# Designing a minibinder against an Aeromonas DUF4878 protein

The target is a DUF4878 domain-containing protein from Aeromonas cavernicola, or possibly one domain of it.

Target sequence: MIRGVVYFFVSSFFSSLSIASSCPAADFNSFIKIYSKDIGIQERFIMDTVEYTYLVEGELDIEEKKEEKNRAVISFPIVKTASLNDSAIISVHHDELELEIKGADDGYLMKFLFIAKNKCWYLYAIRDLSM

The site combines strands and loops. An acidic stretch of the target, from Leu55 to Glu64, also presents the hydrophobic Leu60 and Ile62. Nearby lie Met131 and the segment from Lys102 to Lys111.

Starting binder: NEMERIVDRAREALAERGVEVDEELFALLREVAREAGVTNPSFRARIERKMERAVERIAAIEDPAERLDLQRRYLQFFIRLLRRWIEVQQ

Structure prediction before any mutation:
Amino acid sequence: MIRGVVYFFVSSFFSSLSIASSCPAADFNSFIKIYSKDIGIQERFIMDTVEYTYLVEGELDIEEKKEEKNRAVISFPIVKTASLNDSAIISVHHDELELEIKGADDGYLMKFLFIAKNKCWYLYAIRDLSM
Amino acid sequence: NEMERIVDRAREALAERGVEVDEELFALLREVAREAGVTNPSFRARIERKMERAVERIAAIEDPAERLDLQRRYLQFFIRLLRRWIEVQQ
Repeated sequence: MIRGVVYFFVSSFFSSLSIASSCPAADFNSFIKIYSKDIGIQERFIMDTVEYTYLVEGELDIEEKKEEKNRAVISFPIVKTASLNDSAIISVHHDELELEIKGADDGYLMKFLFIAKNKCWYLYAIRDLSM
Repeated sequence: NEMERIVDRAREALAERGVEVDEELFALLREVAREAGVTNPSFRARIERKMERAVERIAAIEDPAERLDLQRRYLQFFIRLLRRWIEVQQ
């Protein structure tokens, strides 16, 4: 066999190197700042199924109802913390992995709950407590 | 404030119809209404309409024990509703 075949074997074997997706931030507070402004991040860092809570006001009672929503039916952006909402109060609760958005005098209250997964955070629940 | 006046009007409406008023629960409801200090006109109007309906339903019951029970259930409901508003908006 000619020595040209030996040189042909120098062509490298490589595995396709899959780089696992990294978290956009090292801490939850920084993560939420990015998450709130970036639709792509919101679409990526969400569980396949999200628990959705809302209120039903009856004649003599007000109840929380819960549904499961597949991510495929969720409209993005899911978090709208646009910089123009000066009257809303945005709170990040690190111990609960919660983003809270409270409106001013309009009855608006939303809570977004995250789970730690793959060294990052994923949305698993939305609580619409608006009145 | 206006929410306190709404509560006062509901109490007066029941009394004018000869309904025995639970003064202790109405006093608590009035206190919660003062604390809530609702300035949102749509929410105030919604609560006012609900209280007006409650007065009509309570007053329509002939049995005094059943009528008082329904009054207490409505008052406790309005207290819970206003406390939730305080939590959400203050």

This 90-residue minibinder faces the site mainly with its third and fourth helices, and each candidate makes one swap in it. All structures and binding outcomes here come from computation rather than measurement.

## 1. R46F

Problem: Tighter or looser binding after R46F?

Solution: Looser, by prediction. Binder Arg46, in helix 3, forms a salt bridge with target Glu57. Phenylalanine rests against that glutamate but cannot pair with its charge. Binder Lys50 gains contacts with target Gly58 and Glu59, apparently too little compensation. The starting design remains the running best.

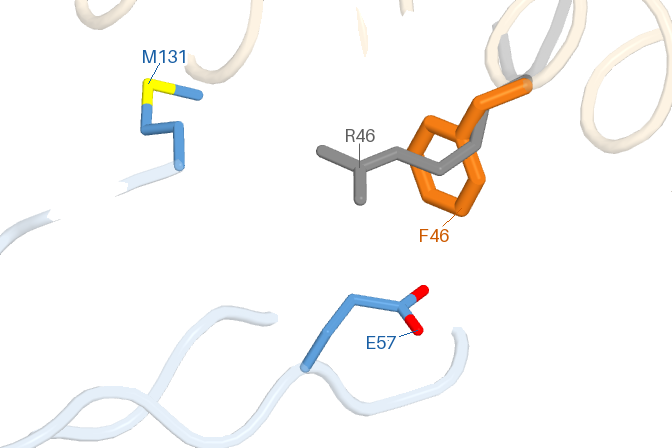
R46F is shown with the old side chain in gray, the new one in orange, and target Glu57 and Met131 in blue. Only one of the repeated predictions is pictured each time, with dashes for its possible hydrogen bonds; the text goes by what most predictions agree on, which may be fewer bonds.

## 2. F77L

Problem: After F77L, how well does this binder bind?

Solution: Better than before, the prediction says. In helix 4, binder Phe77 lies against target Leu60 and Asp61. Leucine keeps both and adds Ile62, so its branched shape may fit better than a flat ring. Binder Lys50 gains hydrogen bonds to the target backbone at Gly58 and Glu59, while binder Arg80 loses one at Leu60. F77L is carried forward.

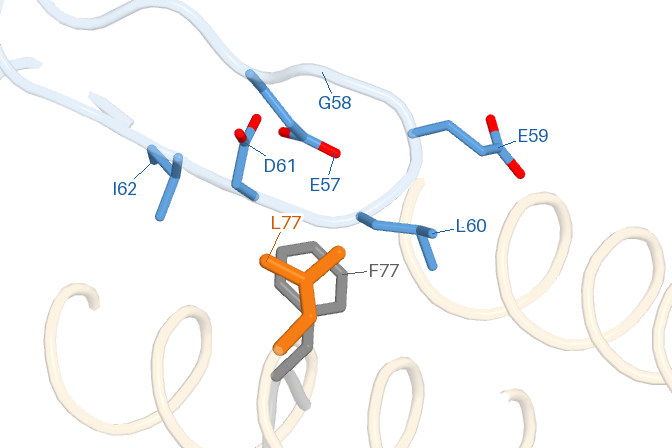
F77L appears beside the target stretch from Glu57 to Ile62.

## 3. R9E

Problem: True or false: the R9E candidate would outperform the running best in binding the target.

Solution: False, the two are predicted to tie. Binder position 9, in helix 1, makes no lasting target contact with either side chain, which probably explains why reversing its charge matters little. Binder Gln90 loses a hydrogen bond to target Lys102 at no evident cost. Arg9 stays.

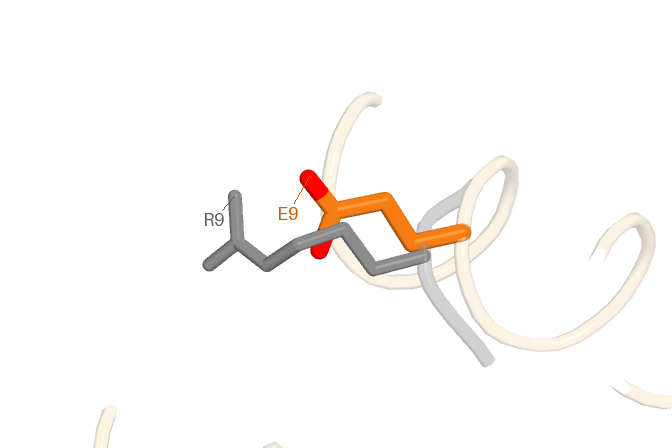
R9E is shown with no target residue near enough to draw.

## 4. V88A

Problem: Would V88A disrupt binding to the target?

Solution: No, it enhances predicted binding. Binder Val88, late in helix 4, touches target Gly107, Leu109 and Met131. Alanine gives up Met131, but neighbouring binder Glu87 now meets target Leu109 and forms a salt bridge with Lys111. A smaller side chain may let the helix settle more comfortably. V88A joins F77L in the running best.

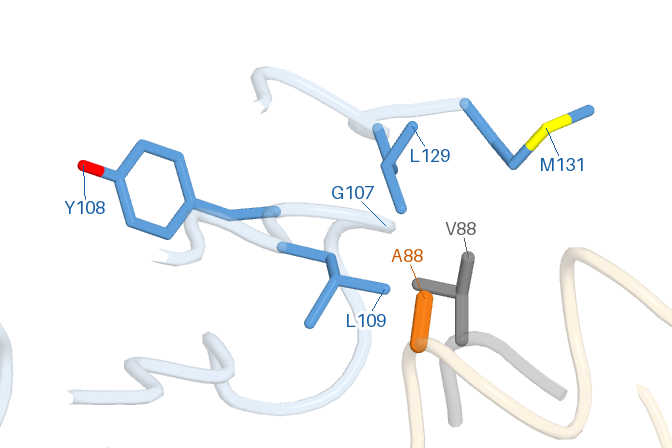
V88A is shown with target Gly107, Leu109 and Met131.

## 5. Q89R

Problem: Tighter or looser binding after Q89R?

Solution: Neither, really, as modelled. Binder Gln89, just past helix 4, touches target Asp105 and hydrogen-bonds to its backbone. Arginine finds no stable partner despite the nearby acids, while binder Arg57 gains contact with target Glu59. The glutamine's contacts seem dispensable, but the swap is not kept.

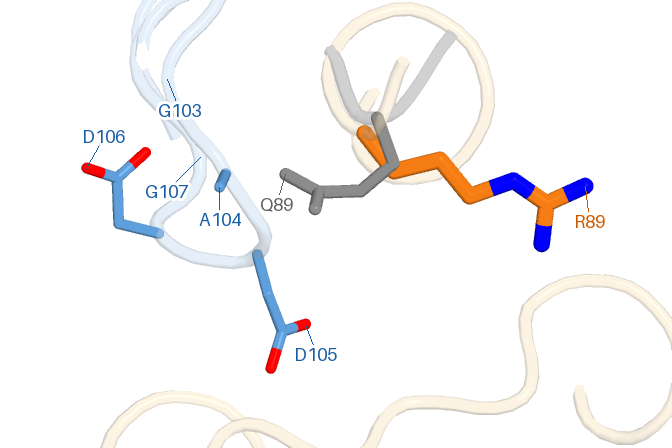
Q89R appears by the target loop from Gly103 to Gly107.

## 6. A88M

Problem: After A88M, how well does this binder bind?

Solution: Less well than before, according to the model. Methionine regains target Met131, but binder Trp85 loses target Asp105 and Asp106, and the backbone of binder Glu87 loses its hydrogen bond to target Lys102. Valine and methionine both reach Met131 and both trail alanine, suggesting that bulk here costs the neighbours more than it earns. Ala88 stays.

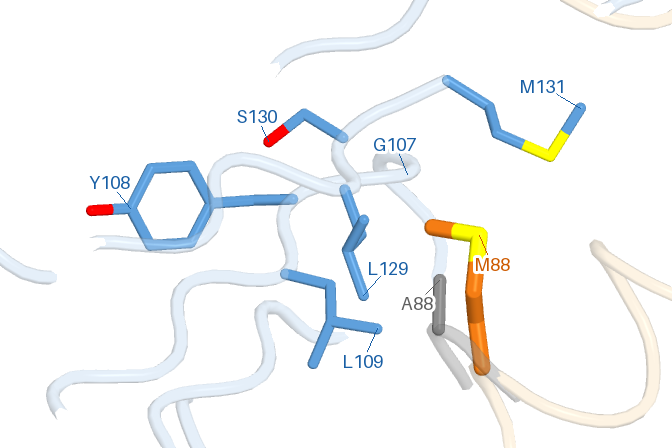
A88M is drawn near target Gly107, Leu109 and Met131.

## 7. F43Y

Problem: True or false: the F43Y candidate would bind better than the running best.

Solution: False, the computed result is about even. In helix 3, either ring leans on target Met131, and the added hydroxyl finds no target partner. Binder Gln90 gains hydrogen bonds to the target backbone at Ser87 and Gly103, without apparent benefit. Phe43 is retained.

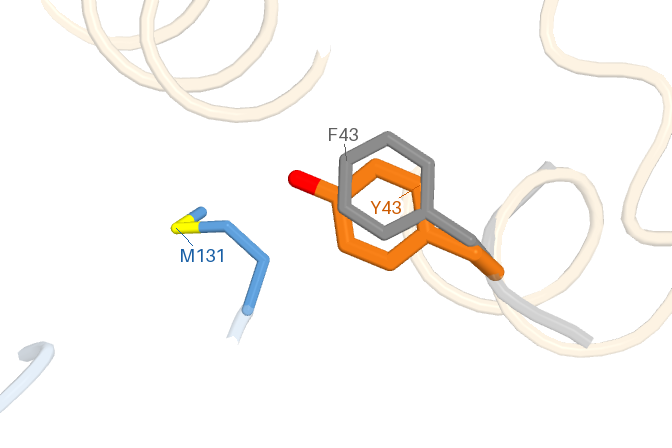
F43Y is shown beside target Met131.

## 8. R73W

Problem: Would R73W disrupt binding to the target?

Solution: Yes, predicted binding is severely disrupted. Binder Arg73, in helix 4, lies against target Leu60. Tryptophan might seem a natural partner for leucine, yet this candidate cannot be placed reliably on the target. The rigid ring may be too bulky, though there are no dependable contacts to confirm that. Arg73 stays.

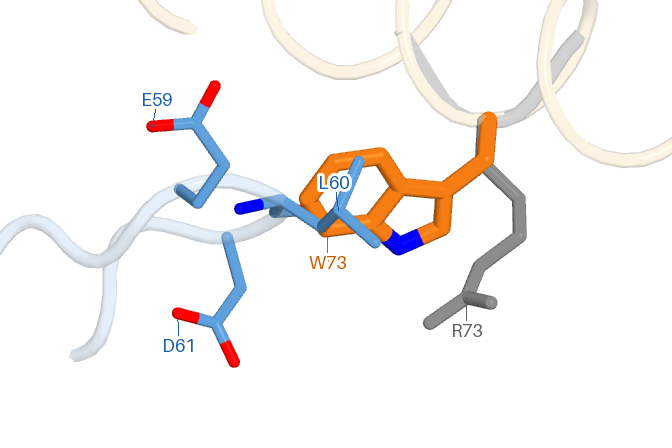
R73W is laid onto the earlier design's pose, beside target Glu59, Leu60 and Asp61.

## 9. R80Y

Problem: Tighter or looser binding after R80Y?

Solution: Much looser, by prediction. Binder Arg80, in helix 4, only grazes target Leu60, Asp61 and Ile62. Tyrosine settles against Ile62, but binder Arg84 loses target Leu55 and its salt bridge to Glu64, and binder Glu87 loses target Leu109. The ring seems to gain its contact at the neighbours' expense, and the swap is dropped.

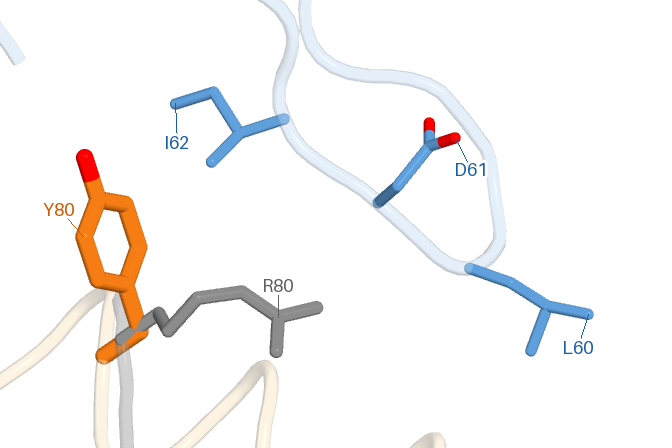
R80Y appears with target Leu60, Asp61 and Ile62.

## 10. K50E

Problem: After K50E, how well does this binder bind?

Solution: It is expected to bind far less well. Binder Lys50, in helix 3, forms a salt bridge with target Glu57 and hydrogen-bonds to the backbone of Gly58 and Glu59. With glutamate, no trustworthy binding arrangement emerges. The likely cause is that a negative charge forfeits those bonds and repels this acidic stretch. Lys50 remains.

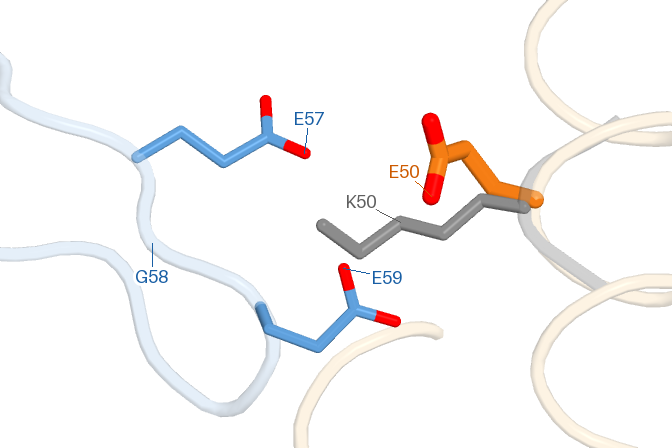
K50E is overlaid on the earlier design's pose, with target Glu57, Gly58 and Glu59.

## 11. R80F

Problem: True or false: the R80F candidate would outperform the running best.

Solution: False, it is predicted to underperform badly. Like tyrosine, phenylalanine meets target Ile62 while binder Arg84 loses target Leu55 and Glu64. Binder Leu77 also lets go of Ile62. Two similar results point to the ring, rather than tyrosine's hydroxyl, as the likely trouble. Arg80 stays.

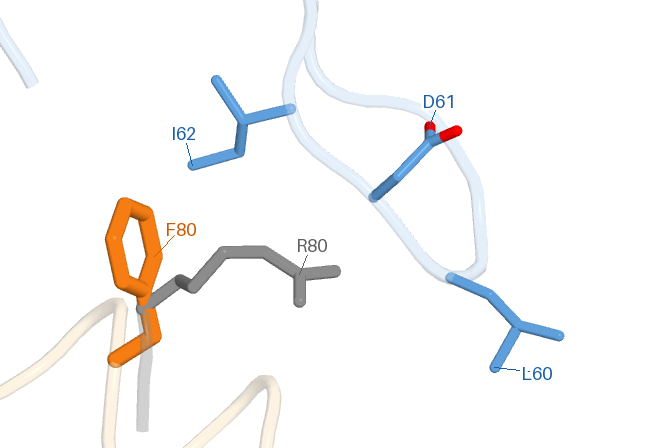
R80F is drawn beside target Leu60, Asp61 and Ile62.

## 12. L81Y

Problem: Would L81Y disrupt binding to the target?

Solution: Yes, modelled binding falls sharply. Binder Leu81, in helix 4, nestles against target Glu57, Ile62 and Met131. Tyrosine keeps these and adds a hydrogen bond to Glu57, but binder Lys50 loses its hold on target Gly58 and Glu59. The larger side chain may disturb that loop more than the new bond repays. Leu81 is retained.

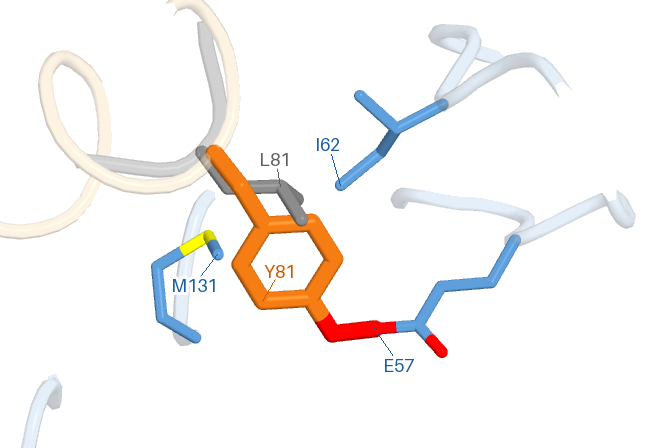
L81Y is shown among target Glu57, Ile62 and Met131.

## 13. R84V

Problem: Tighter or looser binding after R84V?

Solution: Far looser, as computed. Binder Arg84, in helix 4, stretches across target Leu55, Ile62 and Met131 and forms a salt bridge with Glu64. Valine keeps only Met131, and binder Glu87 loses target Leu109. Although hydrophobic, valine is probably too short to cover this patch. The swap is discarded.

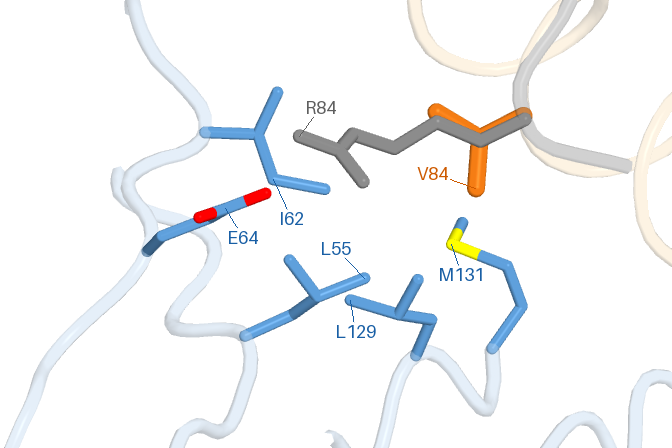
R84V appears with target Leu55, Ile62, Glu64 and Met131.

## 14. R84Y

Problem: After R84Y, how well does this binder bind?

Solution: Better than before, by prediction. Tyrosine covers target Leu55, Ile62 and Met131, lies against Glu64, and replaces the salt bridge with a hydrogen bond. A broad ring with a polar tip plausibly suits a hydrophobic patch edged by an acid. Binder Gln90 also gains hydrogen bonds to the target backbone at Ser87, Lys102 and Gly103. R84Y enters the running best.

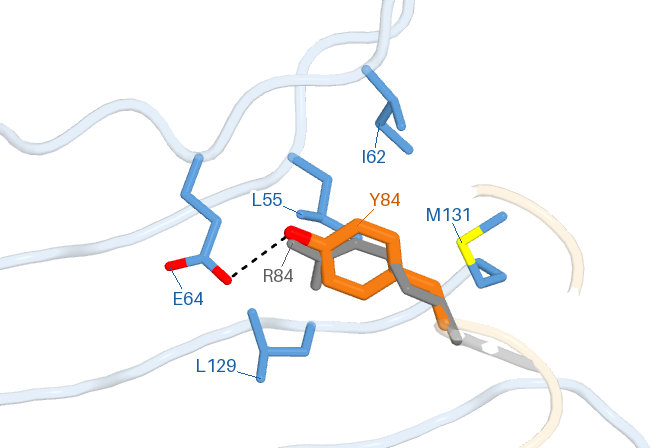
R84Y is drawn against target Leu55, Ile62, Glu64 and Met131.

## 15. Y84S

Problem: True or false: the Y84S candidate would bind better than the running best.

Solution: False, its predicted binding is far worse. Serine keeps a hydroxyl but lacks the ring that spans target Leu55, Ile62, Glu64 and Met131. No reliable complex is obtained, so the explanation is an inference: like valine, serine lacks reach. Tyr84 stays.

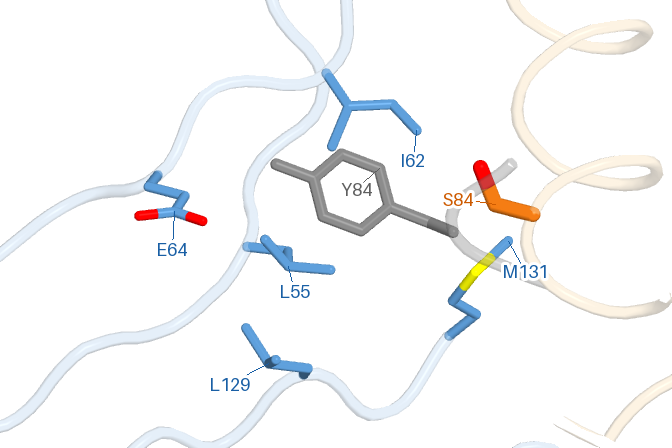
Y84S is shown near target Leu55, Ile62, Glu64 and Met131.

## 16. E87V

Problem: Would E87V disrupt binding to the target?

Solution: Yes, computed binding weakens. Binder Glu87, in helix 4, rests on target Leu109 and pairs with Lys111. Valine loses both, keeping only the hydrogen bond from its backbone to target Lys102, and binder Gln90 loses its own bond to that lysine. Length and negative charge probably both help here. Glu87 is kept.

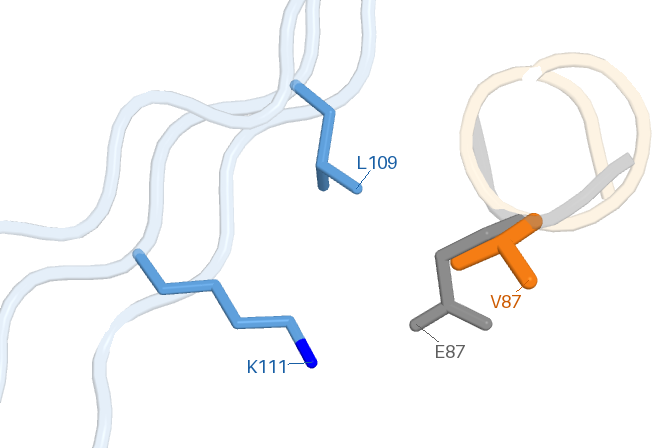
E87V appears beside target Leu109 and Lys111.

## What this target wants

The best design overall is F77L/R84Y/V88A. It is predicted to bind far better than the start, with a confidently modelled interface.

Final sequence: NEMERIVDRAREALAERGVEVDEELFALLREVAREAGVTNPSFRARIERKMERAVERIAAIEDPAERLDLQRRYLQLFIRLLRYWIEAQQ

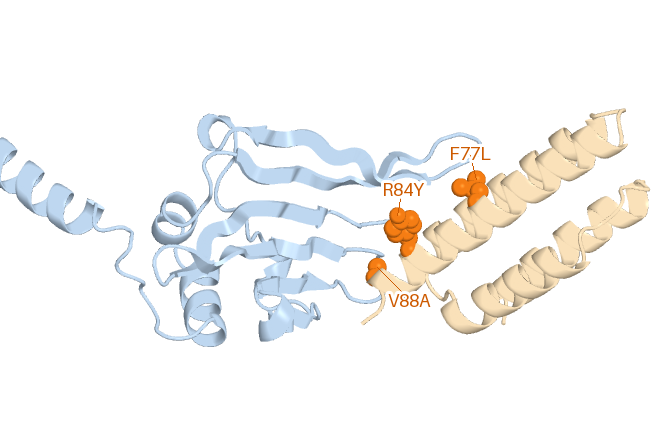
The final complex shows the target in pale blue and the binder in pale orange, with the F77L/R84Y/V88A side chains as orange spheres.

The predictions favor an interface carried by binder helix 4, with side chains sized to their places. Leucines at 77 and 81 meet target Ile62, tyrosine at 84 spans the hydrophobic patch to target Glu64, and small alanine at 88 sits against target Gly107 and Leu109. Binder Trp85, never varied, covers the target's Asp105 loop and Met131.

Around that core, they favor complementary charges: binder Arg46 and Lys50 toward target Glu57, and binder Glu87 toward target Lys111. They also favor keeping arginine at binder positions 73 and 80.

In the binder, they argue against an acid at 50, short side chains at 84, valine at 87, bulk at 88, and the aromatic swaps tried at 46, 73, 80 and 81. A new contact is best judged together with what the neighbouring residues lose.